Student: The target is a DUF768 domain-containing protein from an unclassified Mesorhizobium.

Target sequence: MTLREKVFENLQHAKENGDFEPGGFLHGETVEQLADDMVAYAADVEDEDPKDLIPHIQAWLDQEGIQIK

Starting nanobody, numbered sequentially: QVQLVESGGGLVQAGGSLRLSCAASGSTFPFNIMGWYRQAPGKQRDFLAVINLGGSTNYADSVKGRFTISRDNAKNTAYLQMNSLKVEDTAVYYCAAARFGDVYQEYWGQGTQVTVSS

Predicted structure:
């Protein structure tokens, strides 16, 4: 399973928990902060810069209809 | 096994202050988010505050200016400083944490009672 696949599994689980809704854990995060959170998880994967994930995270948020900061 | 344990709850007069602590054990990695929620009997659980690993915070409007969340990453502990307490703040207060990893996981404490008397 690739880093990108793991990232989007984590984001999907967070969505299922309601964490992007108002009052949820991640509602106050920016896309940049979400990408930075993934760096701590992905410390062993040297081929992906978290900045490279930002457009893909934003596209996923848009696809799912999720509004965050 | 990750465990979150709240402390610092109790009975306090209106206008008073309390500091809640949430100690985490069994974690080998830092939590990305730590937060505080509360629930009064017969009501939905209310969001109060979250703090991320970098120290960025978000508060519910109802507690902004009165409550302050902080964390000490060396002790794996989050705090909630509650000032100017009102009877309406009476609830069970829950610590919560979330972590990205092989699986996204949330952890919840058992809760600590805060009772504000007039």
């Amino acid at each position: 399973m690739t880093l990108r696949e793991k990232v989007f599994e984590n984001l999907q689980h967070a969505k299922e928990n309601g964490d992007f809704e108002p009052g949820g854990f991640l509602h106050g995060e920016t896309v940049e902060q979400l990408a930075d959170d993934m760096v701590a998880y992905a410390a062993d994967v040297e081929d992906e810069d978290p900045k490279d994930l930002i457009p893909h995270i934003q596209a996923w948020l848009d696809q799912e209809g999720i509004q965050i900061k | 096994q990750v465990q979150l344990v709240e402390s610092g709850g109790g009975l306090v007069q209106a206008g008073g202050s309390l500091r809640l602590s949430c100690a985490a054990s069994g974690s080998t990695f830092p939590f990305n988010i730590m937060g505080w929620y509360r629930q009064a009997p017969g009501k939905q659980r209310d969001f109060l505050a979250v703090i991320n690993l970098g120290g960025s915070t978000n508060y519910a409007d109802s507690v902004k200016g009165r409550f302050t969340i902080s964390r000490d990453n060396a002790k794996n502990t989050a705090y909630l400083q509650m000032n100017s307490l009102k009877v309406e703040d009476t609830a069970v207060y829950y610590c919560a944490a979330a972590r990205f990893g092989d699986v996204y996981q949330e952890y919840w404490g058992q809760g600590t009672q805060v009772t504000v008397s007039s």

Tutor: Every structure and outcome here is a computed prediction, and none is a laboratory measurement.

Student: What happens with histidine in place of Asn58, a CDR2 residue that grazes the target's Gly28?

Tutor: The mutant ranks about the same, so the starting design remains the parent. Histidine rests against Gly28, but the closer contact apparently adds little.

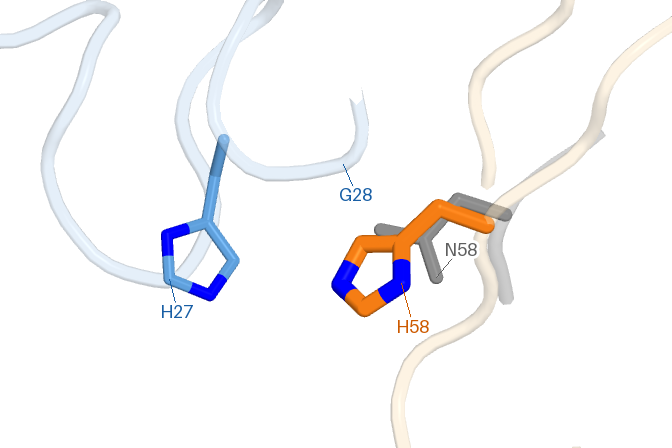
Histidine in place of Asn58 near the target's His27 and Gly28, with the old side chain gray, the new one orange and target residues blue. The close-ups each come from a single predicted structure, whose polar contacts are dashed; the description keeps to bonds found in a majority of the models.

Student: In CDR3, Ala98 lies against the target's Phe25. What about isoleucine in its place?

Tutor: That is predicted to improve binding, and the mutant becomes the parent. Isoleucine meets the same ring, and its larger hydrophobic side chain probably covers it more fully.

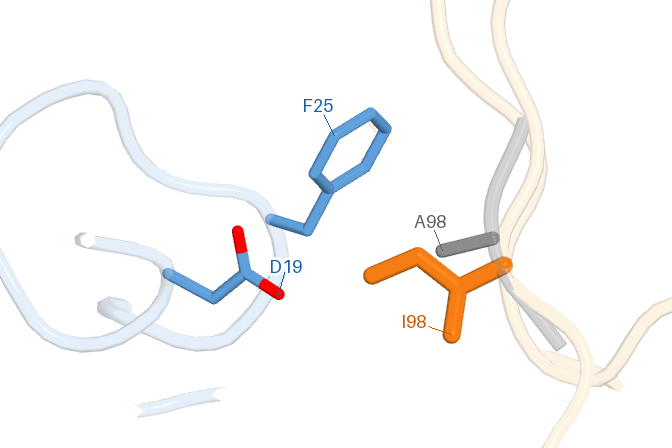
Isoleucine in place of Ala98, with the target's Asp19 and Phe25.

Student: And histidine in place of Asn32, which hydrogen-bonds from CDR1 to the backbone of the target's Asp37?

Tutor: Predicted binding is essentially unchanged, and the parent stays. Histidine only brushes the target's Asp37, Ala40 and Tyr41. The binder's Ile33 loses its contact with Phe25, while its Glu106 gains a hydrogen bond to the target's Asn17, perhaps compensating.

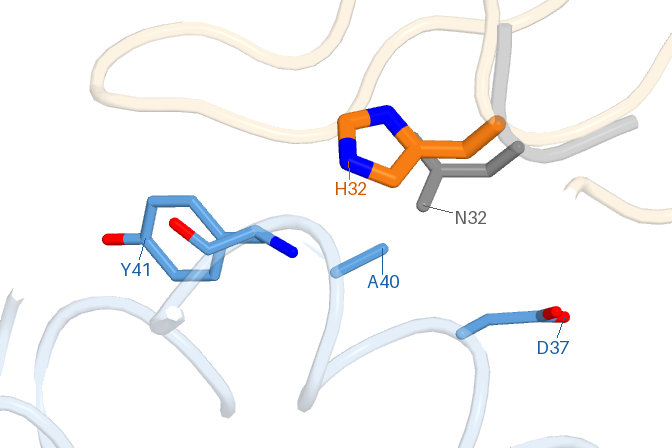
Histidine in place of Asn32, with the target's Asp37, Ala40 and Tyr41.

Student: Next door, Ile33 nestles against the target's Phe25 and Leu26. What does glutamate in its place do?

Tutor: It is predicted to destabilize the complex and is dropped. Glutamate reaches the same residues, but brings negative charge to a hydrophobic patch near the target's Glu29 and Asp37, which likely repel it. The binder's Tyr104 and Trp108 also lose contacts.

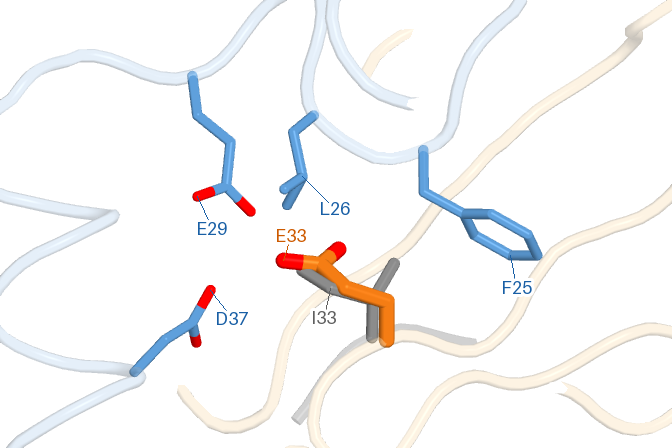
Glutamate in place of Ile33, with the target's Phe25, Leu26, Glu29 and Asp37.

Student: How about tyrosine in place of Asn52, which skims the target's Glu29, Gln33 and Asp37 from CDR2?

Tutor: This mutant ranks worse than the parent. Tyrosine leans on Glu29 and hydrogen-bonds to the backbone of the target's Phe25, but the binder's Val50 loses Phe25 and its Ser56 loses Gln33. The bulky ring may displace its neighbors.

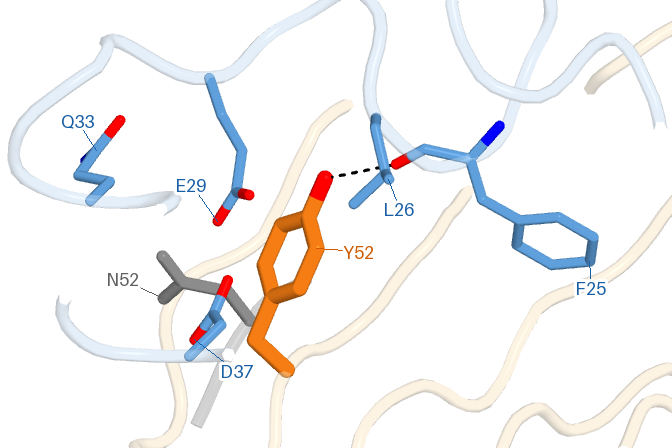
Tyrosine in place of Asn52, with the target's Phe25, Glu29, Gln33 and Asp37.

Student: Tyr104 in CDR3 lies along the target's Asn10, His13, Ala14 and Asn17, hydrogen-bonding to Asp19 and, through its backbone, to Asn10. What about lysine in its place?

Tutor: The mutant is predicted to bind far worse, with no reliable placement on the target. Lysine could in principle pair with Asp19, but a flexible chain probably cannot replace a broad ring against this helix.

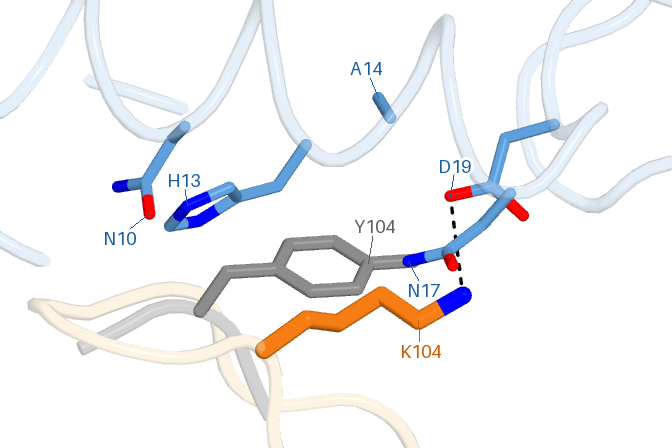
Lysine in place of Tyr104, with the target's Asn10, His13, Ala14, Asn17 and Asp19.

Student: And lysine in place of Gly101, whose CDR3 backbone hydrogen-bonds to the target's Asn10?

Tutor: It ranks level with the parent and is not kept. Lysine lies against the target's Tyr41, and the binder's Phe100 takes over the bond to Asn10. Other gains and losses seem to cancel.

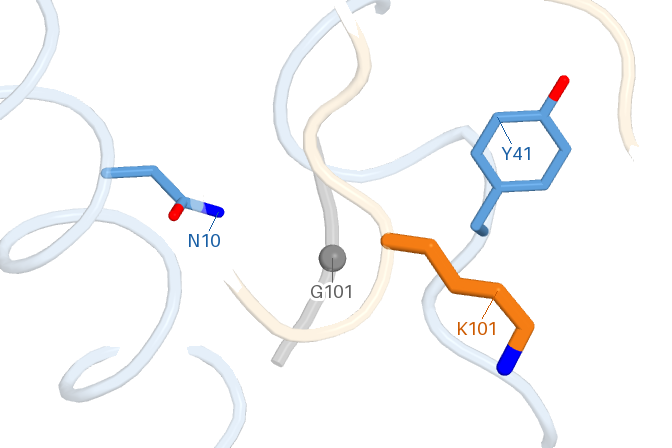
Lysine in place of Gly101, with the target's Asn10 and Tyr41.

Student: Ala97 in CDR3 has only a glancing contact with the target's Phe25. Does asparagine in its place matter?

Tutor: Predicted binding hardly moves, so the parent stands. Asparagine stays just as peripheral, although the binder's Ile98 now reaches the target's Leu26.

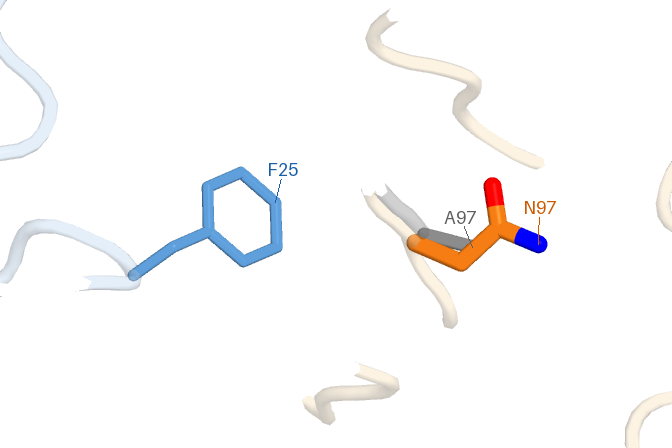
Asparagine in place of Ala97, with the target's Phe25.

Student: What about alanine in place of Val103, a CDR3 residue that just brushes the target's Asn10?

Tutor: The ranking holds steady, as does the parent. Alanine makes equally little contact, suggesting that this side chain contributes little. The binder's Asp102 gains a hydrogen bond to the target's Tyr41, while its Tyr104 packs less against Asn10.

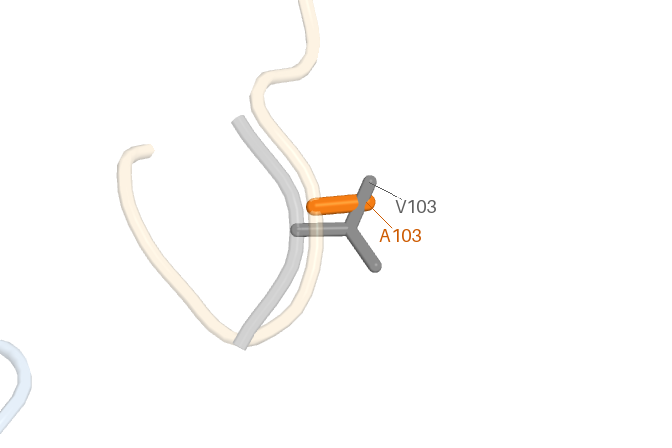
Alanine in place of Val103, with no target residue close enough to show.

Student: Back at Gly101, with its backbone bond to the target's Asn10, how does aspartate in its place fare?

Tutor: It is predicted neither to boost nor to diminish binding, and is left behind. The backbone bond survives. Since lysine is also tolerated, charge seems unimportant here.

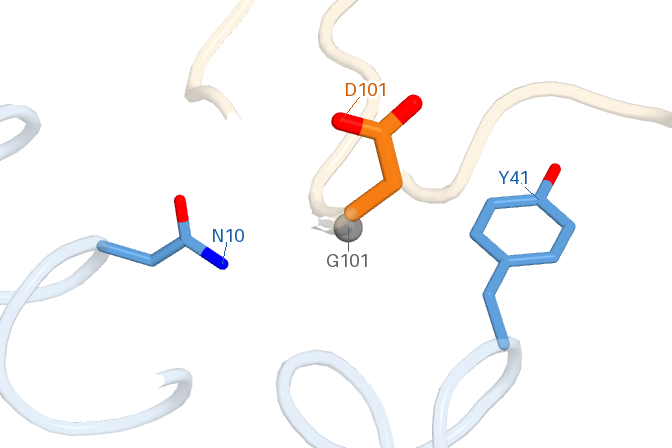
Aspartate in place of Gly101, with the target's Asn10 and Tyr41.

Student: Ser56 in CDR2 hydrogen-bonds to the target's Gln33. What about isoleucine in its place?

Tutor: The two rank alike, and serine stays. Isoleucine packs against Gln33, apparently an even trade for the hydrogen bond.

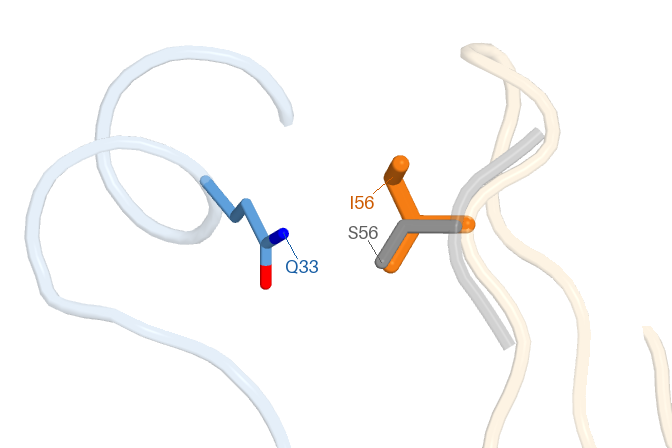
Isoleucine in place of Ser56, with the target's Gln33.

Student: And glycine in place of Asn58, the residue that grazes the target's Gly28?

Tutor: That is predicted to impair binding severely, leaving no dependable binding arrangement. So faint a contact does not explain the loss. Because histidine is tolerated, glycine's flexibility may be the problem, loosening the strand beside the CDR2 loop.

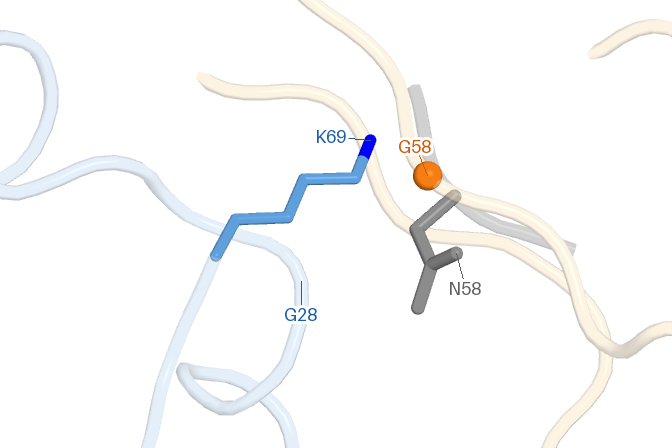
Glycine in place of Asn58, with the target's Gly28 and Lys69.

Student: Glu106 in CDR3 touches the target's Phe25 and sits near its Asp19. What does glutamine in its place do?

Tutor: It is predicted to boost binding, giving a new parent that also carries Ile98. Glutamine keeps the Phe25 contact, and Ile98 reaches the target's Leu26. The likely benefit is removing repulsion with Asp19 while preserving the side chain's size.

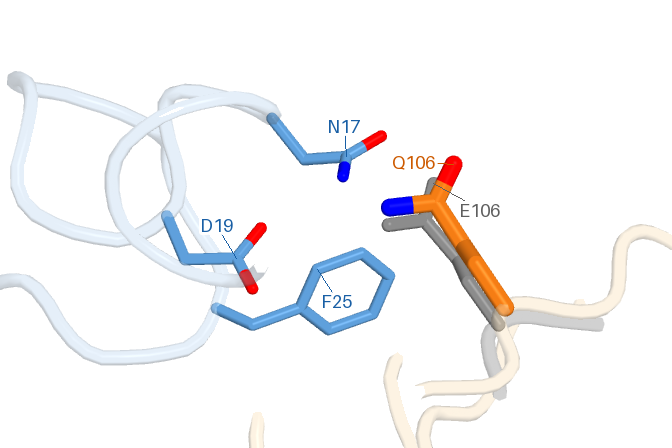
Glutamine in place of Glu106, with the target's Asn17, Asp19 and Phe25.

Student: What about asparagine in place of Ser56, valine in place of Ile98 and phenylalanine in place of Tyr104 together? On the target, Ser56 hydrogen-bonds to Gln33, Ile98 touches Phe25 and Leu26, and Tyr104 covers His13, Ala14 and Asn17 while hydrogen-bonding to Asp19.

Tutor: The combination ranks far worse, has no trustworthy pose, and is discarded. Phenylalanine lacks the hydroxyl for Asp19, and valine offers less hydrophobic surface. Either could matter, but no single edit can be blamed.

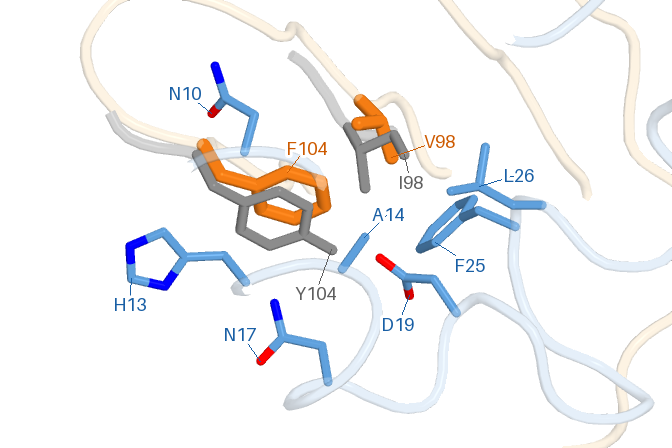
Phenylalanine in place of Tyr104 and valine in place of Ile98, with target residues including Asp19, Phe25 and Leu26.

Student: And glycine in place of Arg99, tyrosine in place of Gly101 and threonine in place of Val103? In CDR3, Arg99 and Val103 skim the target's Asn10, and Gly101 bonds to it through the backbone.

Tutor: Together they are predicted to stabilize the complex, and all are carried forward. Gly99 makes no lasting contact and Thr103 only grazes Asn10, but Tyr101 and the binder's Leu53 now meet the target's Tyr41. That packing may help, though lysine at 101 also reaches Tyr41 without benefit, and the edits cannot be credited separately.

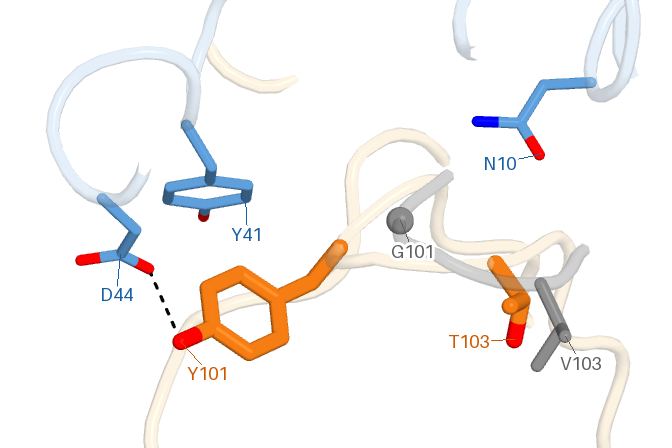
Tyrosine in place of Gly101 and threonine in place of Val103, with the target's Asn10, Tyr41 and Asp44.

Student: What about tyrosine in place of Gln106, which rests on the target's Phe25?

Tutor: The mutant is predicted to bind much worse, so glutamine stays. Tyrosine contacts the target's Asn17, Asp19 and Phe25 and hydrogen-bonds to Asp19. However, the binder's Asp102 loses its salt bridge to the target's Lys6, and its Ile98 and Phe100 lose contacts too. The large ring may push CDR3 out of position.

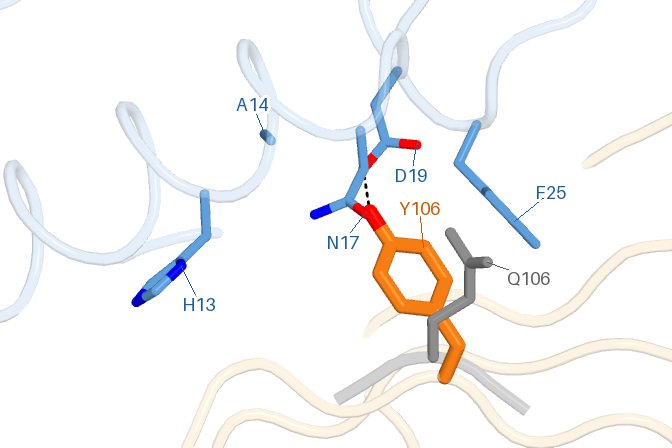
Tyrosine in place of Gln106, with target residues including Asn17, Asp19 and Phe25.

Student: Which design comes out best?

Tutor: The one carrying Ile98, Gly99, Tyr101, Thr103 and Gln106. It ranks far better than the start, with moderate confidence in its predicted interface.

Final sequence: QVQLVESGGGLVQAGGSLRLSCAASGSTFPFNIMGWYRQAPGKQRDFLAVINLGGSTNYADSVKGRFTISRDNAKNTAYLQMNSLKVEDTAVYYCAAIGFYDTYQQYWGQGTQVTVSS

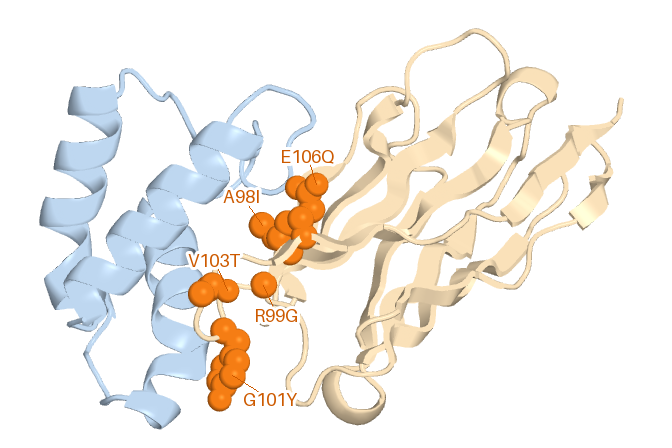
The final complex, with the target pale blue, the binder pale orange and side chains that differ from the start as orange spheres.

Student: What does this target want from a binder?

Tutor: The predictions favor a hydrophobic cradle around the target's Phe25, formed by the binder's Ile33, Tyr37, Val50, Ala96, Ile98 and Trp108, with neutral, modestly sized glutamine at 106. They also favor tyrosine at 104, lying along the target's helix and hydrogen-bonding to its Asp19.

Around that core, the binder's Phe100 meets the target's Asn10 and Met38, and its Asp102 pairs with Lys6. The binder's Phe29, Leu53 and Tyr101 gather around the target's Tyr41. Binder positions 32, 56, 97, 101 and 103 appear more forgiving.

The predictions disfavor negative charge at binder positions 33 and 106, near the target's acidic residues, along with lysine at 104 and glycine at 58. They also disfavor tyrosine at 52 or 106, where new contacts come at the expense of existing ones.